Reading edits at the interface between an antibody Fv and LSm5

The target is the U6 snRNA-associated Sm-like protein LSm5.

Target sequence: MASQILPLELVDKCVGSKIWVVMKGEKEFSGTLVGFDDYVNMVLEDVTEYDGSGEQVKLKKILLNGNNICMLIPGGFGEEGS

Starting antibody, heavy chain (HC) and light chain (LC), each counted straight through from its first residue: VH: QVQLVQSGAEVKKPGSSVKVSCKASGYTFTDHVINWVRQAPGQGLEWMGWIIPSNGFAYYNPKFKGRVTITADKSTSTAYMELSSLRSEDTAVYYCARQNRLTLLGYWGQGTTVTVSS VL: DIVMTQSPDSLAVSLGERATINCRSSQSFNDDNGRTLLEWYQQKPGQPPKLLIYKVSNRASGVPDRFSGSGSGTDFTLTISSLQAEDVAVYYCFHVYNFFRTFGGGTKVEIK

Backbone model:
Amino acid sequence: MASQILPLELVDKCVGSKIWVVMKGEKEFSGTLVGFDDYVNMVLEDVTEYDGSGEQVKLKKILLNGNNICMLIPGGFGEEGS
Amino acid sequence: QVQLVQSGAEVKKPGSSVKVSCKASGYTFTDHVINWVRQAPGQGLEWMGWIIPSNGFAYYNPKFKGRVTITADKSTSTAYMELSSLRSEDTAVYYCARQNRLTLLGYWGQGTTVTVSS
Amino acid sequence: DIVMTQSPDSLAVSLGERATINCRSSQSFNDDNGRTLLEWYQQKPGQPPKLLIYKVSNRASGVPDRFSGSGSGTDFTLTISSLQAEDVAVYYCFHVYNFFRTFGGGTKVEIK
């Protein structure tokens, strides 16, 4: 069984870099991890959001609720050829 | 165009080390994780690890017992994989691969053949 | 650790017939099947792998409609609805969970 708990020390290694956040709903985000708290609430900036339809929305800065995060993947999924 | 160009074939003796390079172009190198994957002759694909190029943090498949070191040089947009204490079973083609949009291994290098023989 | 087991190891199918390849995970991905990062790759001799399917069922750009993916929980399937000569290859499933990544063992597809 894979760990269902994200070790905070591994999340800390992603601060300042692009990450891919998969939410429990259909939304996914790619952005620079600015910071997070002990509950894995996190702030991203320079964000691309996918809403399950494949459409992208650009956002400057967002706050994600840790309770709604399904998976955190190091590395972003920005525009191809950017 | 996104491109990953790897270093050339290597022939190595058991107990030595090999360092394979993967030069990236056509995108912002620090925005995407680079994975390393190998394939022994007639065998399946095996994930070795990945690196965050912006800060140099690498995460490894524990199978390699600390024999693999993955690094990145931001100034040359180049990732490296070094495998030490080589054994004959390390004979394989070694690939680097980058995330594509919504996928983990969308762009692949051409592969680097490493042959370990006495 | 999650182990991905593919079956069969090899498969011979007549041209124009259906090929079905299975990939099974050692752990269930319970009720959130739509969030499974499971991919399928095609590899021909002497070439790097090529992405076919991402997120269980989405075809990558340029992949013919005869390729489809499905599955949930522990069981995932790649289907080639009408096998063509150019589809002779080894097919791999690939699973991602947070920091860890795992390939299946591969399935060789041949013309019968």
């Amino acid at each position: 069984m894979a760990s269902q708990i994200l070790p905070l020390e591994l999340v800390d290694k992603c601060v300042g870099s692009k990450i891919w956040v998969v939410m429990k709903g259909e939304k996914e985000f790619s952005g620079t991890l600015v910071g997070f708290d002990d509950y894995v609430n996190m702030v991203l900036e320079d964000v691309t959001e996918y809403d399950g339809s494949g459409e992208q929305v650009k956002l400057k800065k967002i706050l994600l609720n840790g309770n709604n995060i399904c998976m955190l993947i190091p590395g972003g999924f920005g525009e191809e050829g950017s | 165009q996104v491109q990953l160009v790897q270093s050339g074939a290597e022939v190595k003796k058991p107990g030595s080390s090999v360092k394979v390079s993967c030069k990236a172009s056509g995108y912002t190198f620090t925005d995407h994780v680079i994975n390393w994957v190998r394939q022994a002759p007639g065998q399946g694909l095996e994930w070795m690890g990945w690196i965050i190029p912006s800060n140099g943090f690498a995460y490894y498949n524990p199978k390699f017992k600390g024999r693999v070191t993955i690094t990145a040089d931001k100034s040359t947009s180049t990732a490296y994989m070094e495998l030490s204490s080589l054994r004959s079973e390390d004979t394989a083609v070694y690939y680097c691969a980058r995330q594509n949009r919504l996928t983990l291994l969308g762009y692949w290098g051409q592969g680097t053949t490493v042959t370990v023989s006495s | 650790d999650i182990v991905m087991t593919q079956s069969p190891d090899s498969l011979a199918v007549s041209l124009g017939e259906r090929a079905t390849i299975n990939c099974r995970s050692s752990q269930s991905f319970n009720d959130d099947n739509g969030r499974t990062l499971l991919e399928w790759y095609q590899q021909k001799p002497g070439q790097p792998p090529k992405l076919l399917i991402y997120k269980v069922s989405n075809r990558a750009s340029g992949v013919p409609d005869r390729f489809s993916g499905s599955g949930s929980g522990t069981d995932f399937t790649l289907t080639i609805s009408s096998l063509q000569a150019e589809d002779v290859a080894v097919y791999y499933c690939f699973h991602v969970y947070n920091f860890f990544r795992t390939f299946g063992g591969g399935t060789k597809v041949e013309i019968k």

Every structure and every binding effect described here is a computer prediction, not a laboratory measurement.

1. Q: How would Q99K in CDR-H3 of the HC, made together with L37M in CDR-L1 of the LC, change the binder's engagement with the target?

A: It leaves predicted engagement about unchanged, so the working design stays as the starting antibody. HC Gln99 hydrogen-bonds to the backbone of target Gly75 and Gly76. Lys99 keeps the bond to Gly76 and also rests against Gly76 and Phe77. LC Leu37 lies on target Met71 and Ile73, and Met37 reaches Trp20 and Val22 as well. HC His32 loses its hydrogen bond to the Gly76 backbone, which may offset the added contact.

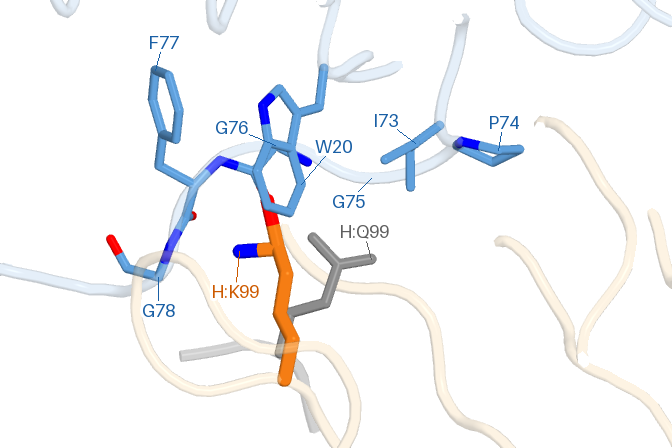
The HC Q99K edit, with the old side chain in gray, the new one in orange and target residues, including Gly75, Gly76 and Phe77, in blue. Each close-up shows one of several predicted models, with close polar atoms joined by dashes; some don't hold up in repeat predictions, and the text doesn't count them.

2. Q: Say what Y27N in CDR-H1 and S54R in CDR-H2, both in the HC, do to the interaction with the target.

A: Nothing notable; the interaction is predicted to hold at about the same strength, and neither edit is carried forward. HC position 27 has no lasting contact with the target as Tyr or as Asn. HC Ser54 only grazes target Ser17, while the longer Arg54 lies against it. Ser17 offers no charge for an arginine to pair with, which may be why the extra contact brings so little.

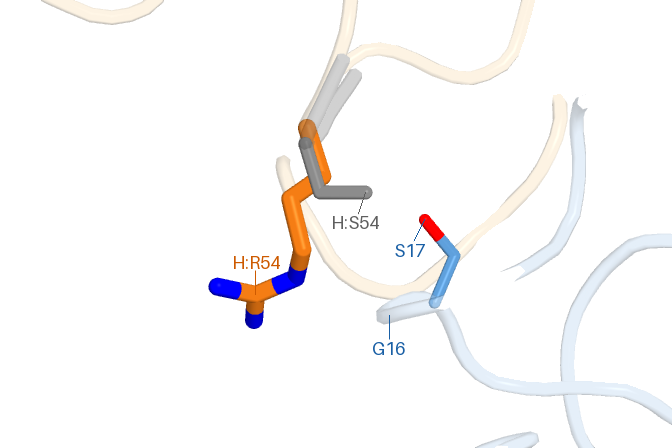
The HC S54R edit beside target Gly16 and Ser17.

3. Q: Should Y59P in CDR-H2 of the HC and R35L in CDR-L1 of the LC go into the affinity-maturation round?

A: No; together they are predicted to weaken binding plainly, and the working design stays as it was. HC Tyr59 covers target Leu10, and Pro59 has no lasting contact. LC Arg35 touches target Val22 and Cys70 and hydrogen-bonds to the backbone of Met23; Leu35 keeps only Val22. The whole binder also settles differently on the target, and LC Asn98 and LC Phe99 lose contacts. Losing the tyrosine's broad ring over Leu10 may contribute, but the shift blurs cause and effect.

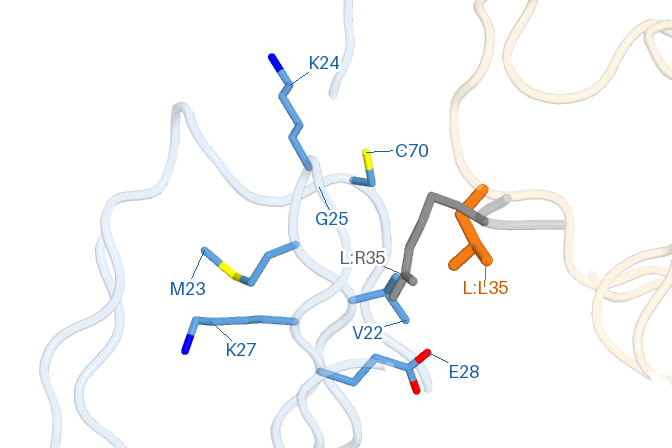
The LC R35L edit among target residues including Val22, Met23, Glu28 and Cys70.

4. Q: Would you be able to tell me whether H32Q in CDR-H1 and Y59V in CDR-H2, both in the HC, damage the interface between this binder and the target?

A: Yes, binding likely suffers, and by a large predicted margin; both edits are dropped. In the working design HC His32 hydrogen-bonds to the backbone of target Gly76 and lies on Phe77, while HC Tyr59 covers Leu10. For this variant the prediction settles on no trustworthy arrangement, so there are no new contacts to read. Both edits remove an aromatic ring that sits beside a greasy target residue, a plausible but unproven reason.

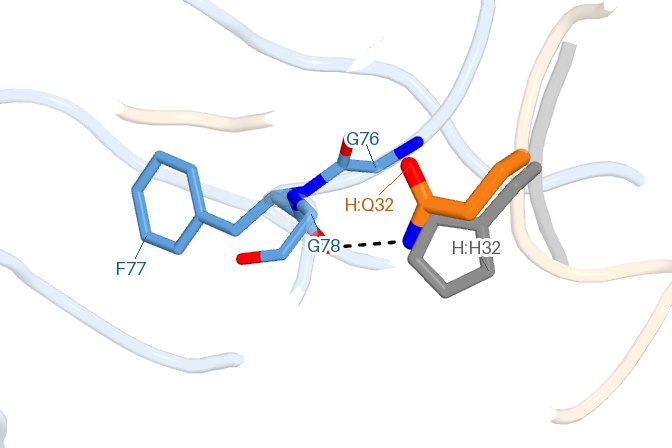
The HC H32Q edit near target Gly76, Phe77 and Gly78.

5. Q: When you have a moment, I would like to know how the variant with R35V in CDR-L1 and Y97I in CDR-L3, both in the LC, compares with the running best in its affinity for the target.

A: It matches the working design closely in predicted affinity, and it does not replace it. LC Val35 keeps target Val22 but gives up Cys70 and the hydrogen bond to the Met23 backbone. LC Tyr97 rests on target Ala2 and Met71, and Ile97 only brushes Met71. In return, the backbone of LC Asn33 hydrogen-bonds with that of Gly25, and LC Phe99 reaches Cys14. These gains may balance the losses.

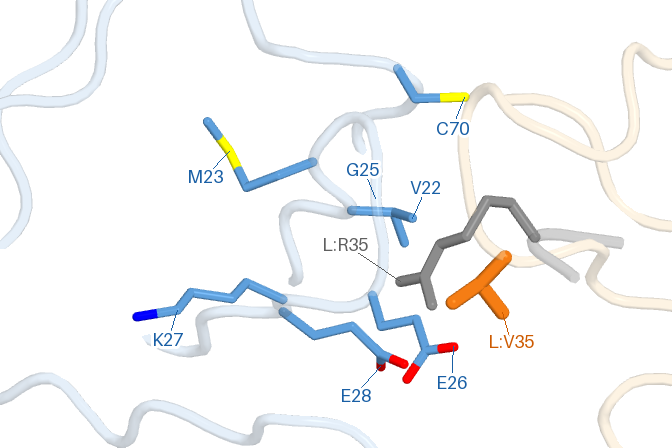
The LC R35V edit among target residues including Val22, Met23, Glu28 and Cys70.

6. Q: Does pairing L37I in CDR-L1 with F99Q in CDR-L3, both in the LC, help or hurt?

A: Hurts, and the predicted loss is large; the working design is kept. LC Leu37 sits on target Met71 and Ile73, and LC Phe99 is lodged against Leu6, Leu10 and Pro74. With both edits in place, the modelled complex is too uncertain to show where either new side chain goes. A polar glutamine probably suits the greasy surroundings of position 99 poorly, though L37I changes at the same time and cannot be cleared of blame.

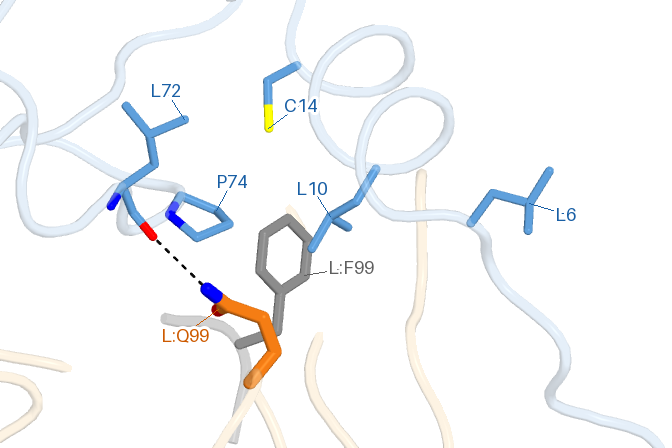
The LC F99Q edit among target Leu6, Leu10, Cys14, Leu72 and Pro74.

7. Q: How would S54V in CDR-H2 of the HC, together with F99L in CDR-L3 of the LC, change the binder's engagement with the target?

A: It weakens predicted engagement by a large margin, and neither edit is kept. HC Ser54 makes only slight contact with target Ser17, whereas LC Phe99 touches Leu6, Leu10 and Pro74. Again no reliable placement emerges for the variant, so its contacts stay unknown. Leucine is greasy like phenylalanine but smaller and without a ring, so size and aromaticity may matter at LC 99, not just greasiness.

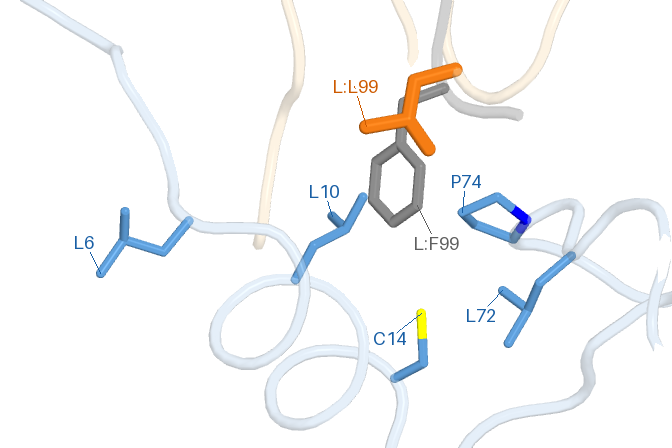
The LC F99L edit among target Leu6, Leu10, Cys14, Leu72 and Pro74.

8. Q: Say what Y97W and N98W, neighbors in CDR-L3 of the LC, do to the interaction with the target.

A: They tighten it, by a plain predicted margin, and both edits enter the working design. LC Trp97 lies on target Cys70 and Met71, where Tyr97 touched Ala2 and Met71. LC Asn98 touches Leu6 and Met71 and hydrogen-bonds to the Leu72 backbone; Trp98 covers Leu6, Cys70, Met71 and Leu72 and hydrogen-bonds to the Cys70 backbone instead. LC Arg35 loses its bond to the Met23 backbone. The larger aromatic surface on a greasy strand is a likely reason, with credit shared by the pair.

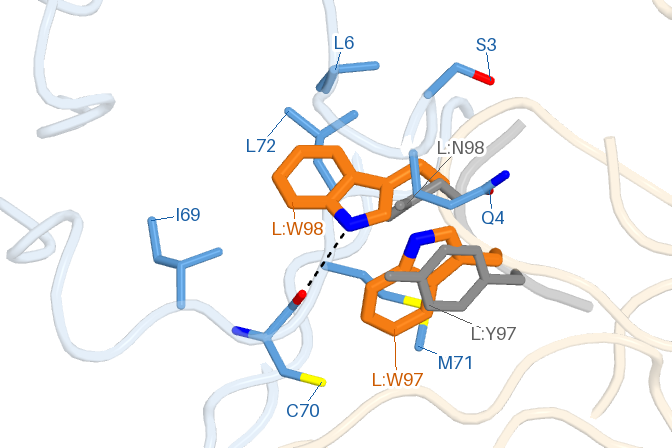
The LC Y97W and N98W edits beside target residues including Leu6, Cys70, Met71 and Leu72.

9. Q: Should N55I in CDR-H2 and R101I in CDR-H3, both in the HC, go into the affinity-maturation round?

A: No; they are predicted to undermine binding plainly, and the working design stands. HC Asn55 hydrogen-bonds to the backbone of target Lys13, and Ile55 instead touches Ser17. HC Arg101 lies by Gly78, while Ile101 moves against Glu79 and Glu80. HC Asp31 also loses both Lys18 and its backbone-to-backbone hydrogen bond with Gly76. Isoleucine's side chain can neither hydrogen-bond nor carry charge, so it may be a poor match for these polar surroundings.

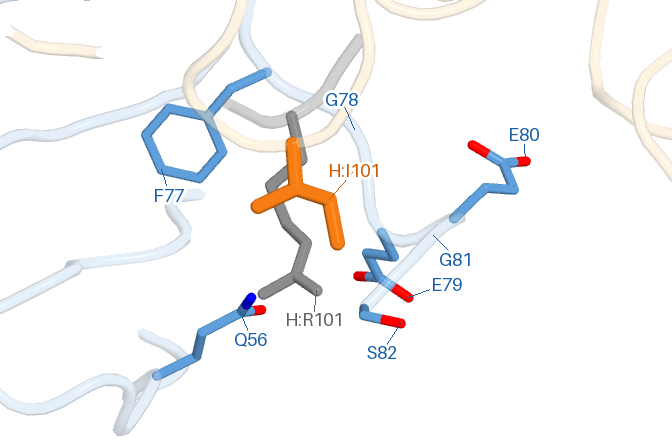
The HC R101I edit near target residues including Phe77, Gly78, Glu79 and Glu80.

10. Q: Would you be able to tell me whether V33M in CDR-H1 and R101I in CDR-H3, both in the HC, damage the interface between this binder and the target?

A: Yes, binding likely suffers, again by a plain predicted margin, and nothing is carried forward. HC Val33 touches target Pro74 and Gly75; Met33 keeps only Pro74. HC Ile101 now leans on Phe77 instead of Gly78. HC Leu102 and Thr103 gain Trp20, yet HC Asp31 once more loses Lys18 and Gly76. R101I has now appeared in two weaker pairs, so the lost positive charge is a reasonable suspect, though never tested alone.

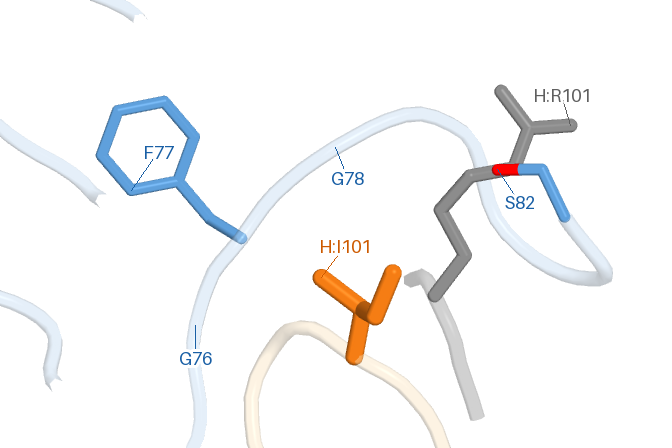
The HC R101I edit near target Gly76, Phe77, Gly78 and Ser82, with the old binder laid onto the new pose.

11. Q: When you have a moment, I would like to know how the variant with S54A in CDR-H2 of the HC and F99V in CDR-L3 of the LC compares with the running best in its affinity for the target.

A: It falls far short of the working design in predicted affinity, and both edits are left out. HC position 54 grazes target Ser17 with either side chain. LC Phe99 now touches Leu6, Leu10, Cys14, Leu72 and Pro74, and Val99 keeps only Leu10. LC Trp98 also loses its hydrogen bond to the Cys70 backbone. Valine is probably too small to fill the phenylalanine's place.

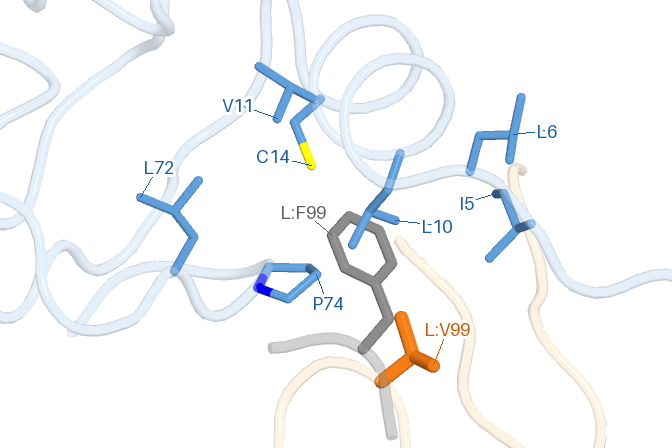
The LC F99V edit among target residues including Leu6, Leu10, Cys14, Leu72 and Pro74.

12. Q: Do L102P and G106L, both in CDR-H3 of the HC, help or hurt?

A: They help, by a plain predicted margin, and both join the working design. Neither position has a lasting target contact beforehand, and afterward Pro102 only grazes target Trp20 and Leu106 only grazes Ser82. The clearer change is in HC Arg101, which now lies on Trp20 and forms a salt bridge with Glu28. HC Asp31, His32 and Gln99 each give up a contact around Gly75 and Gly76. The new pairing of opposite charges may outweigh those losses, but the two edits cannot be separated.

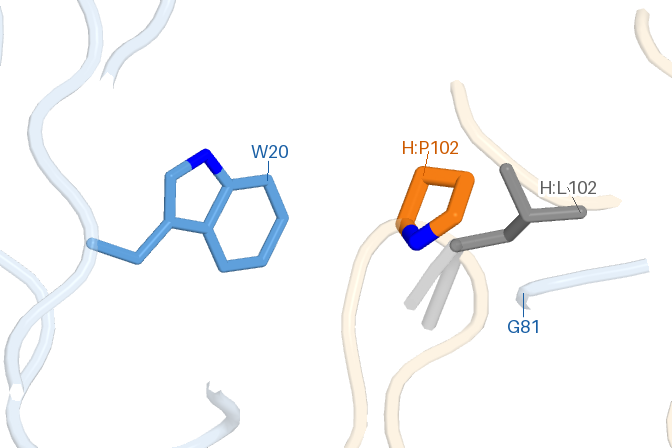
The HC L102P edit near target Trp20 and Gly81.

13. Q: How would P102Q in CDR-H3 of the HC and R35Q in CDR-L1 of the LC change the binder's engagement with the target?

A: It weakens predicted engagement by a large margin, so the working design keeps Pro102 and Arg35. HC Gln102 lies more firmly on target Trp20, but HC Arg101 and Leu104 both lose that residue. LC Arg35 now forms a salt bridge with Glu28 and hydrogen-bonds to the backbone of Gly25 and Glu26; Gln35 keeps only a hydrogen bond to Glu28, along with contact to it and Val22. Glutamine's lack of charge may be part of the cost.

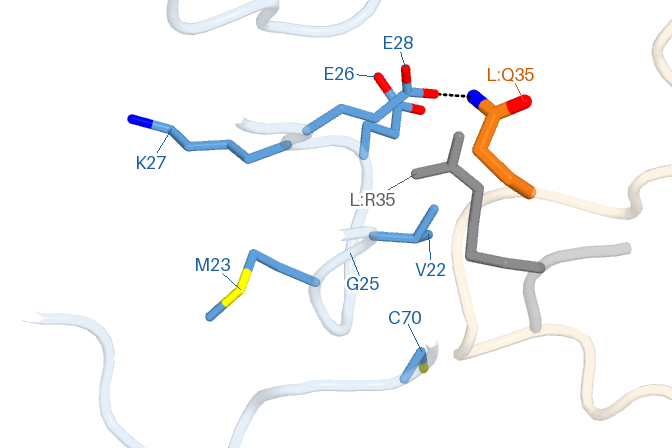
The LC R35Q edit among target residues including Val22, Gly25, Glu26 and Glu28.

14. Q: Say what D31A in CDR-H1 and P102V in CDR-H3, both in the HC, do to the interaction with the target.

A: They loosen it, with a large predicted loss, and neither is kept. HC Asp31 rests against target Lys18, whereas Ala31 only skims Gly76 and Phe77. HC Val102 turns to Glu80 in place of the light touch on Trp20, and HC Val33 lets go of Pro74. Removing a negative charge beside a lysine could well hurt, but the change at 102 may share the blame.

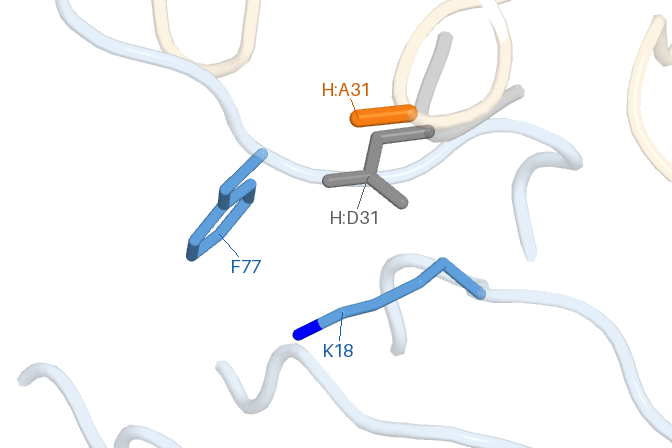
The HC D31A edit near target Lys18 and Phe77.

15. Q: Should H32Y in CDR-H1 of the HC and W97Y in CDR-L3 of the LC go into the affinity-maturation round?

A: Yes; they are predicted to boost binding plainly, and both enter the working design. HC His32 lies on target Phe77 and hydrogen-bonds to its backbone; Tyr32 still covers Phe77 but hydrogen-bonds to the backbone of Gly78. LC position 97 rests on Met71 as Trp or as Tyr. Tyrosine keeps an aromatic ring and a polar group at HC 32, which fits the site, but contacts this similar do not really explain the gain.

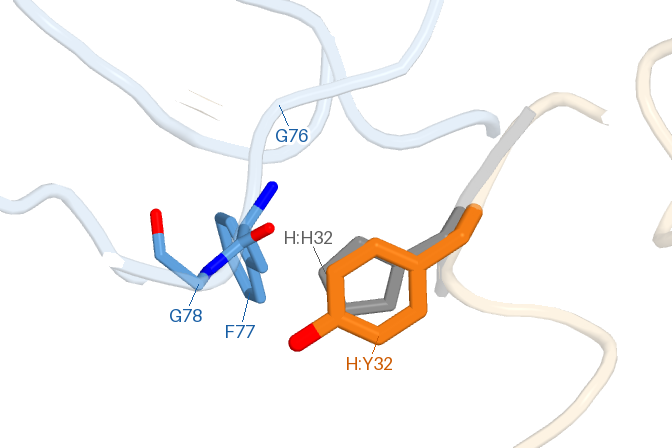
The HC H32Y edit near target Gly76, Phe77 and Gly78.

16. Q: Would you be able to tell me whether F57V in CDR-H2 of the HC and W98N in CDR-L3 of the LC damage the interface between this binder and the target?

A: Yes, binding likely suffers, by a large predicted margin, and the working design is unchanged. HC position 57 touches target Lys13 with either side chain. LC Trp98 covers Leu6, Cys70, Met71 and Leu72 and hydrogen-bonds to the Cys70 backbone; Asn98 keeps only Met71 and bonds to the Leu72 backbone. Losing that wide aromatic cover is a likely factor, though the smaller side chain at HC 57 may add to it.

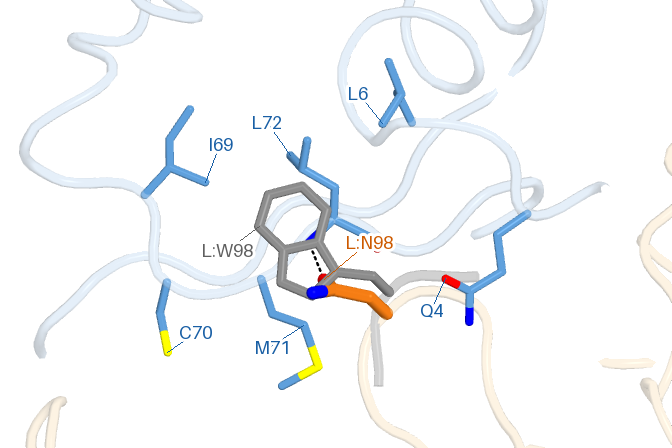
The LC W98N edit among target residues including Leu6, Cys70, Met71 and Leu72.

17. Q: When you have a moment, I would like to know how the variant with Y107H in CDR-H3 of the HC and W98N in CDR-L3 of the LC compares with the running best in its affinity for the target.

A: It falls plainly short in predicted affinity, and neither edit is adopted. HC Tyr107 has no lasting target contact, and His107 just brushes Glu79. LC Asn98 keeps Leu6 and Met71 but loses Cys70 and Leu72. HC Arg98 gains a salt bridge with Glu79, while HC Tyr32 loses its hydrogen bond to the Gly78 backbone. The new salt bridge apparently does not make up for the lost contacts, among which the tryptophan's aromatic cover may weigh most.

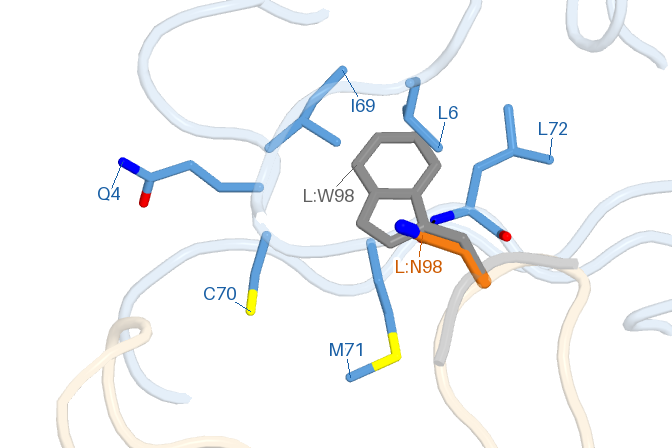
The LC W98N edit among target residues including Leu6, Cys70, Met71 and Leu72.

The overall best is therefore the working design reached with H32Y and W97Y, predicted to bind far better than the starting antibody. It differs from the start by H32Y, L102P and G106L in the HC and N98W in the LC; LC 97 is back to its original Tyr.

Final design: VH: QVQLVQSGAEVKKPGSSVKVSCKASGYTFTDYVINWVRQAPGQGLEWMGWIIPSNGFAYYNPKFKGRVTITADKSTSTAYMELSSLRSEDTAVYYCARQNRPTLLLYWGQGTTVTVSS VL: DIVMTQSPDSLAVSLGERATINCRSSQSFNDDNGRTLLEWYQQKPGQPPKLLIYKVSNRASGVPDRFSGSGSGTDFTLTISSLQAEDVAVYYCFHVYWFFRTFGGGTKVEIK

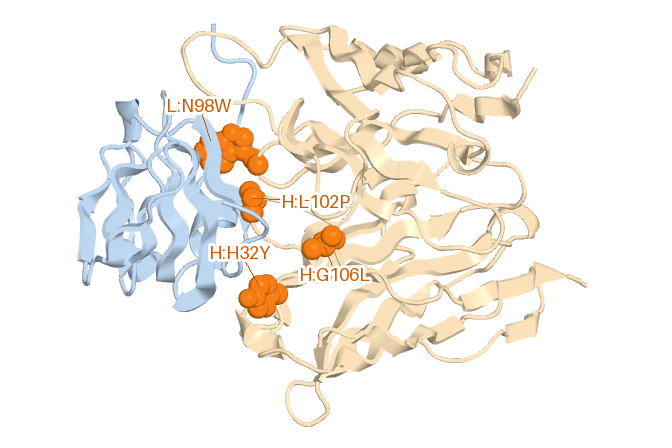
The whole final complex, with the target in pale blue, the binder in pale orange and the side chains that differ from the start as orange spheres.

What does this target want from a binder? The predictions favor large aromatic side chains in CDR-L3 against the greasy patch of target Leu6, Leu10, Cys14, Cys70, Met71, Leu72 and Pro74. LC 99 should stay Phe: Gln, Leu and Val all appear in much weaker variants. LC 98 favors Trp, since the pair that brings it in gains and both pairs that return it to Asn lose. LC 97 is more forgiving.

Near target Glu28, positive charge looks useful. In the final model HC Arg101, LC Arg35 and LC Lys55 all pair with it. Ile at HC 101 is best avoided. LC 35 is less clear-cut, because Val there cost little in the starting antibody, while Gln came with a large loss later on. LC Lys55 was never varied.

Along the HC, the predictions favor an acidic residue at 31 beside target Lys18, an aromatic one that can also hydrogen-bond at 32 near Phe77 and Gly78, and Tyr at 59 over Leu10. Pro at 102 beats the alternatives seen, perhaps by its effect on neighboring residues, as it hardly touches the target itself. HC 54, at the rim, offers little to gain.

Since every variant carries two edits, these are leanings, not proofs. The best-supported advice is to protect the aromatic cover in CDR-L3, keep positive charge facing Glu28, and avoid small or polar replacements where the target is greasy.